# Substitutions in a minibinder against a Yersinia pestis tRNA methyltransferase

The target was tRNA (cytidine(34)-2'-O)-methyltransferase from Yersinia pestis.

Target sequence: MLNIVLFEPEIPPNTGNIIRLCANTGCQLHLIKPLGFTWDDKRLRRAGLDYHEFADIKHHHDYQAFLDSEKLDSTQPARLFALTTKGTPAHSAVSYQANDYLLFGPETRGLPAYILDALPAQQKIRIPMQADSRSMNLSNAVSVVVYEAWRQLGYPGALLKE

Starting binder sequence: QYPPDLSAEGLTLDEAWSKTYDLLDALENGLISEDVFKEFYENLKREEKFDPYIDHFRDYLSQYISF

Co-folded model of the target and the binder:
């Protein structure tokens, strides 16, 4: 199982798409508060989510609570990979393992320095893009990274044709 | 048929999304046209506080209306 971690997400439909993605791929979704929005029945219906897909999400009060809950070393979390435009290794250069954590920042701000500065350079990764291209939508970025990691793991849990 | 309030002035980001969802429901139920919805989007664009988010509104809305 891969762990998808959204730090303080801001845009309801992006989070909704990612909840669906995690259900489709067997990933555990983590949301680190505060969210930039509230959930209600209207927003769940618009996202096409049922109660069970929403109920499976792990919620954390802040980044330190996430590290503590997941028993990650707060000084050097070894299997936590942050997606950032400041990263040098491509997302595909990582050799993913089961239970890896993939961390994504808020849509308009990115991950804060106190998170990025605590990670070694090889755990700050980016999705390669054409020069001068616009930034990638968060839900697209999560999908790209999840399917690369899931492919490397051999699609555990997927229904595959013989 | 009740003409909806299309103002974005004074809305928080959370309220702007809530109003977006209300207007999408009205659009899908045939109560307003795409042109009415596009007017709300243009009102969001006039509010400087939504500048960091406006592309996210546009990307989401493009699933339902043509720009």
């Amino acid at each position: 199982m891969l762990n998808i971690v959204l730090f303080e997400p801001e845009i309801p439909p992006n989070t909704g798409n990612i909840i669906r993605l995690c259900a489709n791929t067997g990933c555990q979704l983590h949301l680190i508060k505060p969210l930039g929005f509230t959930w209600d029945d209207k927003r769940l219906r618009r996202a096409g989510l049922d109660y069970h897909e929403f109920a499976d999400i792990k919620h954390h009060h802040d980044y330190q609570a996430f590290l503590d809950s997941e028993k990650l070393d707060s000084t050097q979390p070894a299997r936590l990979f942050a997606l950032t435009t400041k990263g040098t290794p491509a997302h595909s250069a990582v050799s993913y393992q089961a239970n890896d954590y993939l961390l994504f920042g808020p849509e308009t701000r990115g991950l804060p320095a106190y998170i990025l500065d605590a990670l070694p350079a090889q755990q700050k990764i980016r999705i390669p893009m054409q020069a001068d291209s616009r930034s990638m939508n968060l839900s697209n970025a999560v999908s790209v990274v999840v399917y690369e990691a899931w492919r490397q793991l051999g699609y555990p849990g997927a229904l595959l044709k013989e | 048929q009740y003409p909806p309030d299309l103002s974005a002035e004074g809305l928080t980001l959370d309220e702007a999304w809530s109003k977006t969802y209300d207007l999408l429901d009205a659009l899908e139920n045939g109560l307003i046209s795409e042109d009415v919805f596009k007017e709300f989007y243009e009102n969001l664009k006039r509010e400087e506080k939504f500048d960091p988010y406006i592309d996210h509104f546009r990307d989401y809305l493009s699933q339902y209306i043509s720009f």

All structures and binding changes here were predicted by a computational model, and none was measured.

## Helices 1 and 3 against target R46, T108 and P13

The first design made S18→K, D25→Y and P52→Y in the starting binder, the initial baseline. On helix 1, S18 had grazed target R43 and D25 had formed a salt bridge with target R46, while P52 on helix 3 had rested on target T108. Binding was predicted to diminish sharply. No reliable pose emerged, but removing an acid and adding a lysine plausibly suited the target's arginines poorly.

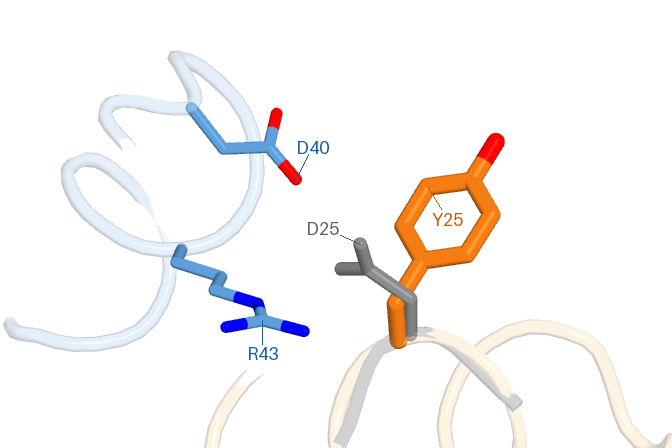
D25→Y near target D40 and R43, with the old binder overlaid on the new pose, the old side chain gray, the new one orange and target residues blue. Here and below, any dashes link polar atoms that lie close in one sampled model; the discussion ignores those that don't recur across predictions.

Next came L24→H, E28→D, H56→W and Y60→I. Binder L24 had brushed target R46 and E28 had paired with it, while H56 had lain against target I11 and E107, and Y60 against target P13. The set was predicted to diminish binding greatly. The model could not place this binder with confidence, leaving the cause unresolved.

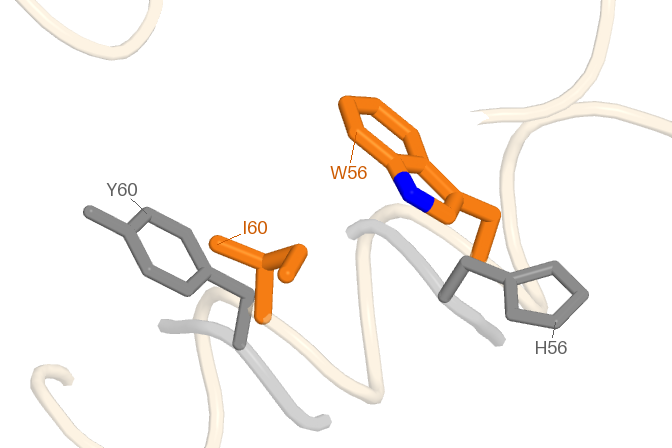
H56→W and Y60→I, with the old binder overlaid on the new pose.

## Helix 1 and the target loop around T38

D14→Q and E28→Q neutralized two binder acids. D14 had touched target F37, hydrogen-bonded to target T38 and formed a salt bridge with target R43; E28 had paired with target R46. In the prediction, this probably diminished binding. Q14 turned toward target L35 and G36, and Q28 held target R46 by a hydrogen bond. New contacts from binder L13 and W17 may not have repaid the lost salt bridges.

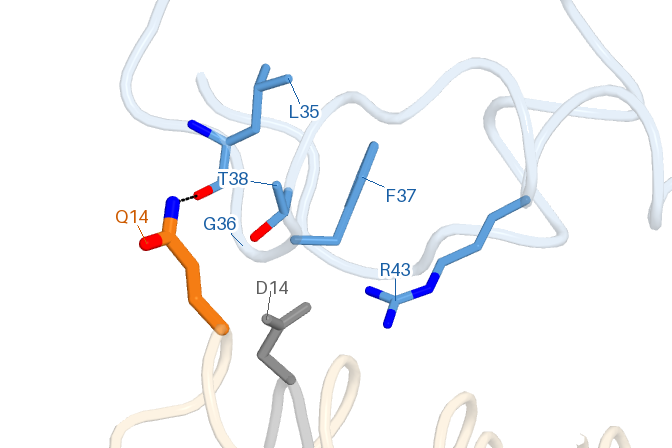
D14→Q with target L35, G36, F37, T38 and R43.

Still on the starting baseline, D14→E lengthened the acid that held target T38 and R43, and S18→D replaced the serine at the edge of target R43. The pair was predicted to diminish binding. Both new acids formed salt bridges with that arginine, but D18 also sat near target D40, so repulsion may have offset the attraction in this pose.

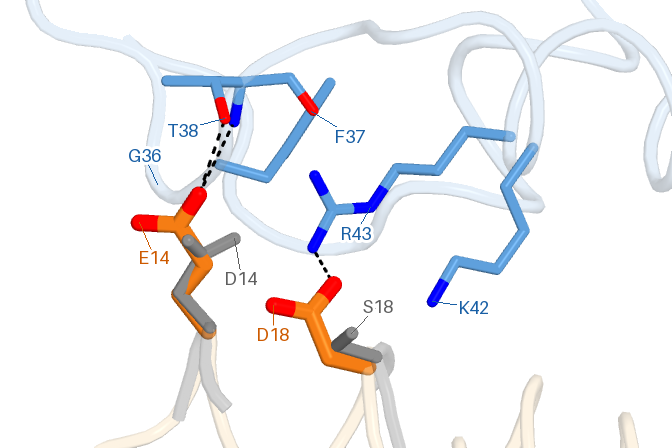
D14→E and S18→D with target F37, T38, K42 and R43.

## The target loops around T108 and T38

The following design combined A8→V, F37→L and P52→K in the binder. Of the old residues, only P52 had a steady partner, target T108. This combination was predicted to boost binding and became the baseline. K52 still lay against target T108, and the other two stayed off the interface, so the contacts did not explain the gain.

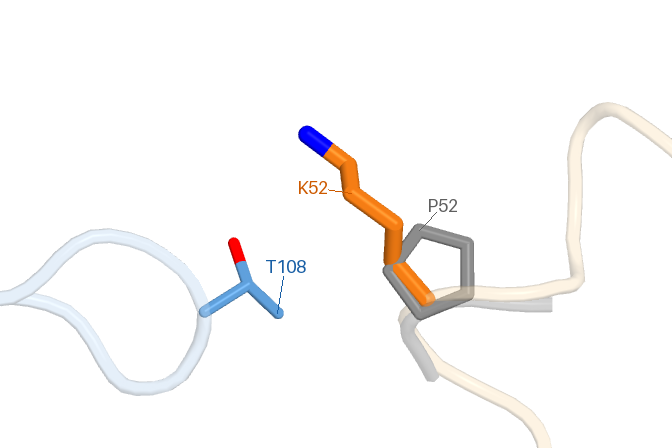
P52→K beside target T108.

To that baseline were added D14→E, D22→W, L24→D and K52→Y. Binder D14 had held target F37, T38 and R43, D22 had paired with target K42, L24 had skimmed target R46, and K52 had touched target T108. Predicted binding diminished steeply, and no trustworthy pose remained. Trading a charge partner for bulky tryptophan was one possible cost among several.

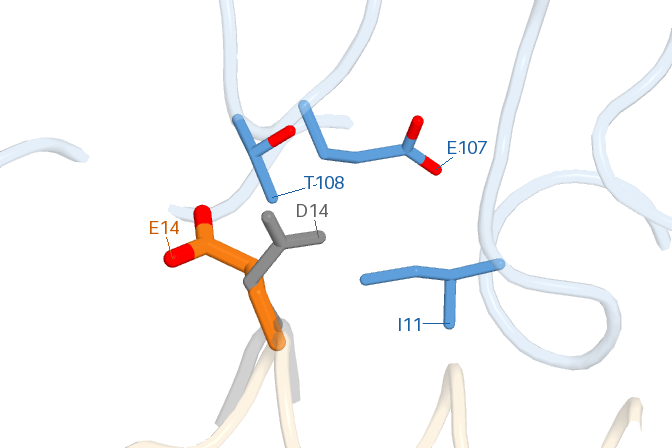
D14→E with target I11, E107 and T108, the old binder overlaid on the new pose.

Another design carried P4→I, D14→Q and H56→Y. Binder P4 had no lasting contact, D14 had gripped target T38 and R43, and H56 had leaned on target I11 and E107. These substitutions were predicted to diminish binding. Y56 kept the histidine's partners, whereas Q14 shifted to target L35 and G36. Salt bridges to target K42, R43 and R45 disappeared, suggesting a looser hold on this basic patch.

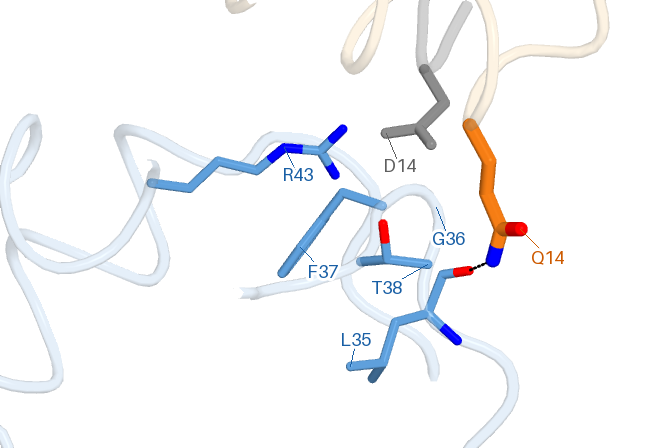
D14→Q shown against target residues L35 to T38 and R43.

D14→Y, Y21→Q and E28→D all fell on helix 1. D14 had bonded to target T38 and R43, Y21 had lain across target K42, R43 and R46, and E28 had paired with target R46. The model predicted greatly diminished binding and gave no dependable pose. Losing both an acid and an aromatic surface suited to long basic side chains could have contributed.

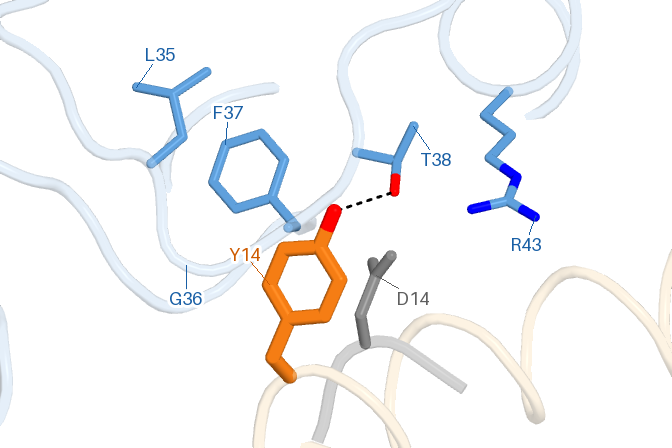
D14→Y with target L35, G36, F37, T38 and R43.

H56→Y then returned, alongside N29→D. The histidine had contacted target I11 and E107, and the asparagine had no steady partner. Binding was predicted to get a boost, and both substitutions joined the baseline. Y56 met the same target residues, while D29 made no stable contact. A larger ring or more negative charge facing a basic site might have helped, but neither substitution was tested alone.

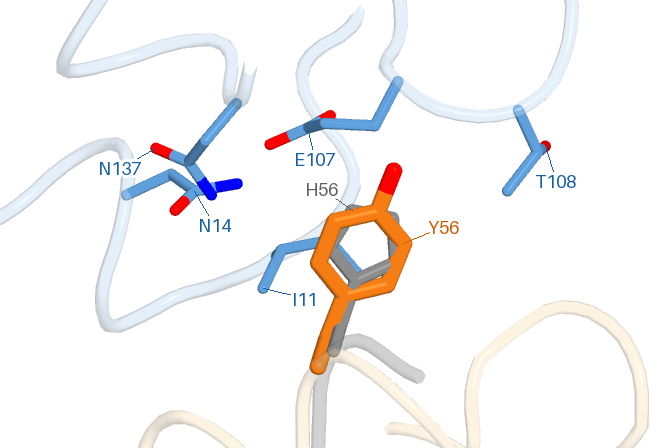
H56→Y among target I11, N14, E107, T108 and N137.

## The basic target helix and the patch around target I11

The next design introduced D14→Q, S18→D, K38→E and E47→R. In the baseline, D14 had engaged target F37, T38 and R43, S18 had hydrogen-bonded to target K42, and binder K38 and E47 had no steady contacts. Together they were predicted to diminish binding severely. Q14 moved to target P34, L35 and G36, and D18 took over target T38 and R43. Binder D22, Y53 and Y56 lost target K42, I11 and E107 respectively, which hinted at an unfavorable shift of the whole binder.

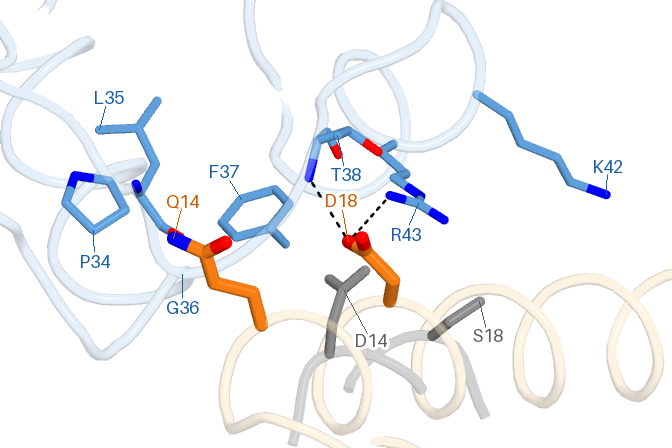
D14→Q and S18→D with target P34 to T38, K42 and R43.

S18→E, K52→I and Y53→F followed. S18 had bonded to target K42, K52 had rested on target T108, and Y53 on target I11 and T108. Diminished binding was the prediction. I52 and F53 preserved that packing, with F53 also reaching target E10. E18 formed a salt bridge with target K42 but approached target D40, a possible source of repulsion.

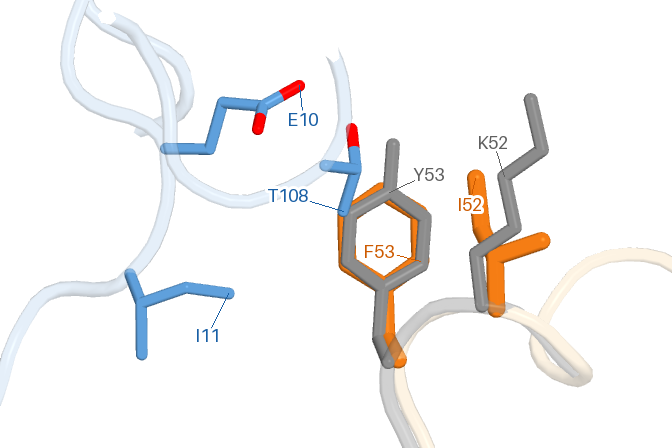
Y53→F and K52→I with target E10, I11 and T108.

A further design made V8→A, E28→R, Y56→Q and Y60→F. Binder V8 had no regular partner, E28 had paired with target R46, Y56 had covered target I11 and E107, and Y60 had sat on target P13. Modelled binding diminished drastically, and the binder's placement was uncertain. An arginine facing target R46 and the loss of the ring at binder position 56 were both plausible liabilities.

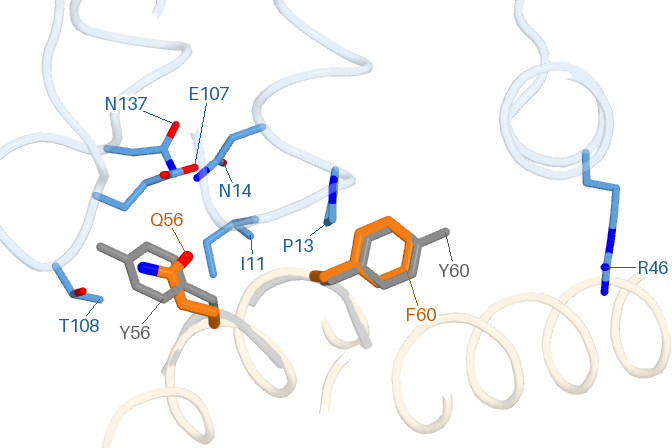
Y56→Q and Y60→F with target I11, P13, N14, R46 and E107.

D14→Q and S18→D were then combined with L24→A. D14 had held target T38 and R43, S18 had bonded to target K42, and L24 had pressed against target R46. This design was predicted to diminish binding by a wide margin. Q14 and D18 both bonded to target T38, and D18 paired with target R43, but A24 scarcely reached target R46. Binder Y56 also lost target E107, and D22 switched from target K42 to R43. Reduced packing may have outweighed the new polar contacts.

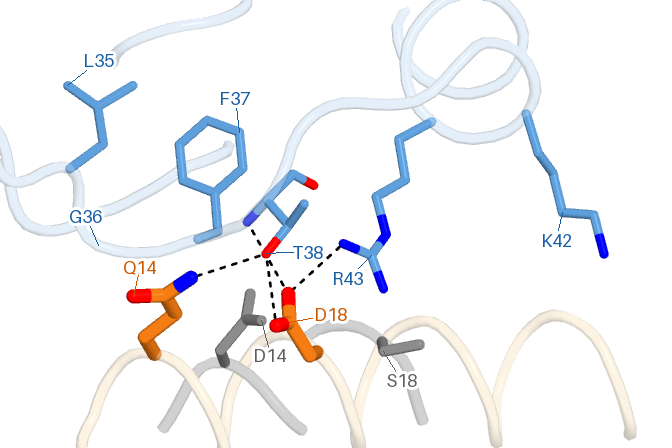
D14→Q and S18→D beside target G36, F37, T38, K42 and R43.

The unchanged baseline next received L24→I, L27→I, K45→L and Y56→D. L24 had lain on target R46 and Y56 on target I11 and E107, while binder L27 and K45 had no persistent contacts. Binding was predicted to diminish heavily. With no credible pose the reason stayed open, though a small acid seemed ill suited to nonpolar I11 and acidic E107 on the target.

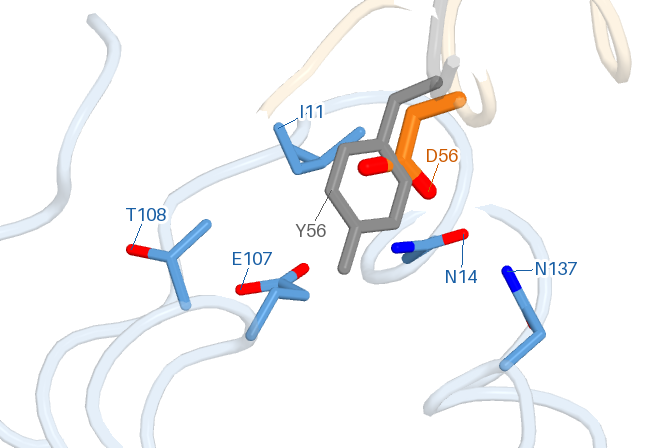
Y56→D among target I11, N14, E107, T108 and N137.

D14→Q and S18→D were also tried with D51→E and Y60→F. D14 had engaged target F37, T38 and R43, S18 had bonded to target K42, D51 had no steady partner, and Y60 had rested on target P13. The substitutions were predicted to boost binding and were carried forward.

Q14 lay along target G36, F37 and T38, making a backbone hydrogen bond with the glycine, while D18 bonded to target T38 and paired with target R43. F60 stayed on target P13, and E51 remained off the interface. Binder L13 and W17 gained contacts with target E10, although W17, D22 and Y53 lost target P13, K42 and I11 respectively. Unlike the other designs with both Q14 and D18, this one kept Y56 on target E107. That might have mattered, but no single substitution could be credited.

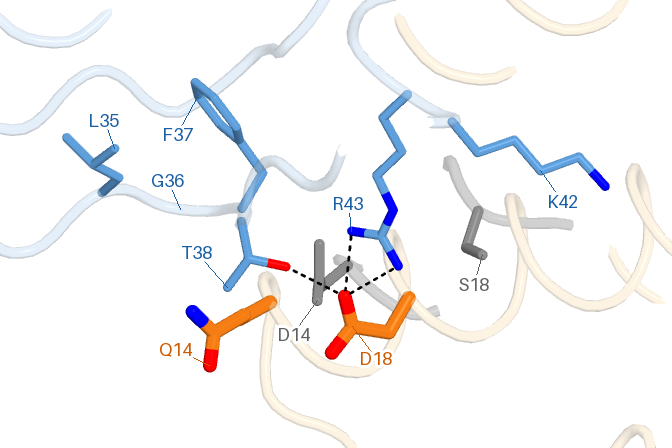
D14→Q and S18→D with target L35 to T38, K42 and R43.

## The whole interface

The best design carried A8→V, D14→Q, S18→D, N29→D, F37→L, D51→E, P52→K, H56→Y and Y60→F. Together these were predicted to boost binding greatly over the start, with a confidently modelled interface.

Final binder sequence: QYPPDLSVEGLTLQEAWDKTYDLLDALEDGLISEDVLKEFYENLKREEKFEKYIDYFRDFLSQYISF

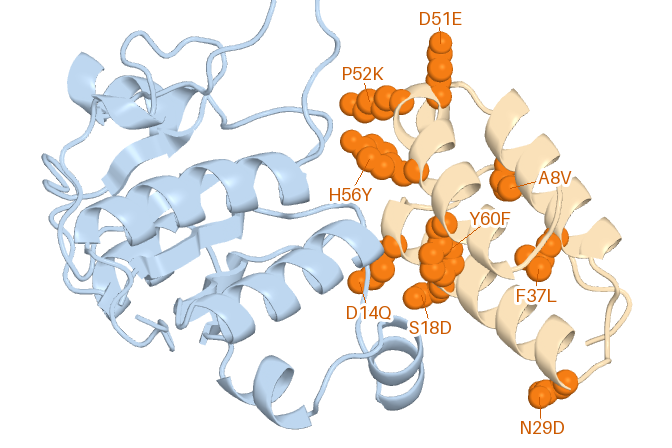
The final complex, with the target pale blue, the binder pale orange and side chains that differ from the start as orange spheres.

The predictions favored an acidic helix 1 facing the target's basic helix, with binder D18 against target R43, D25 against target K42 and R46, and E28 against target R46. Binder Y21 and L24 added aromatic and aliphatic packing there. Every baseline had an aspartate serving target T38 and R43, from either position 14 or position 18. Q14 with D18 was favored in only one of three combinations, so that arrangement depended on its context.

Around target E10 to P13, the favored design placed leucine at binder position 13 and aromatic rings at 17, 53, 56 and 60. Binder Y56 also reached target E107, while K52 and Y53 lay on target T108.

The predictions disfavored designs that replaced binder Y21, D22, L24, D25 or E28, put tyrosine at 52, or put tryptophan, glutamine or aspartate at 56. Poses that brought an acid at binder position 18 close to target D40 also fared poorly. Because substitutions always came in groups, these cautions applied more firmly to the combinations than to any one residue.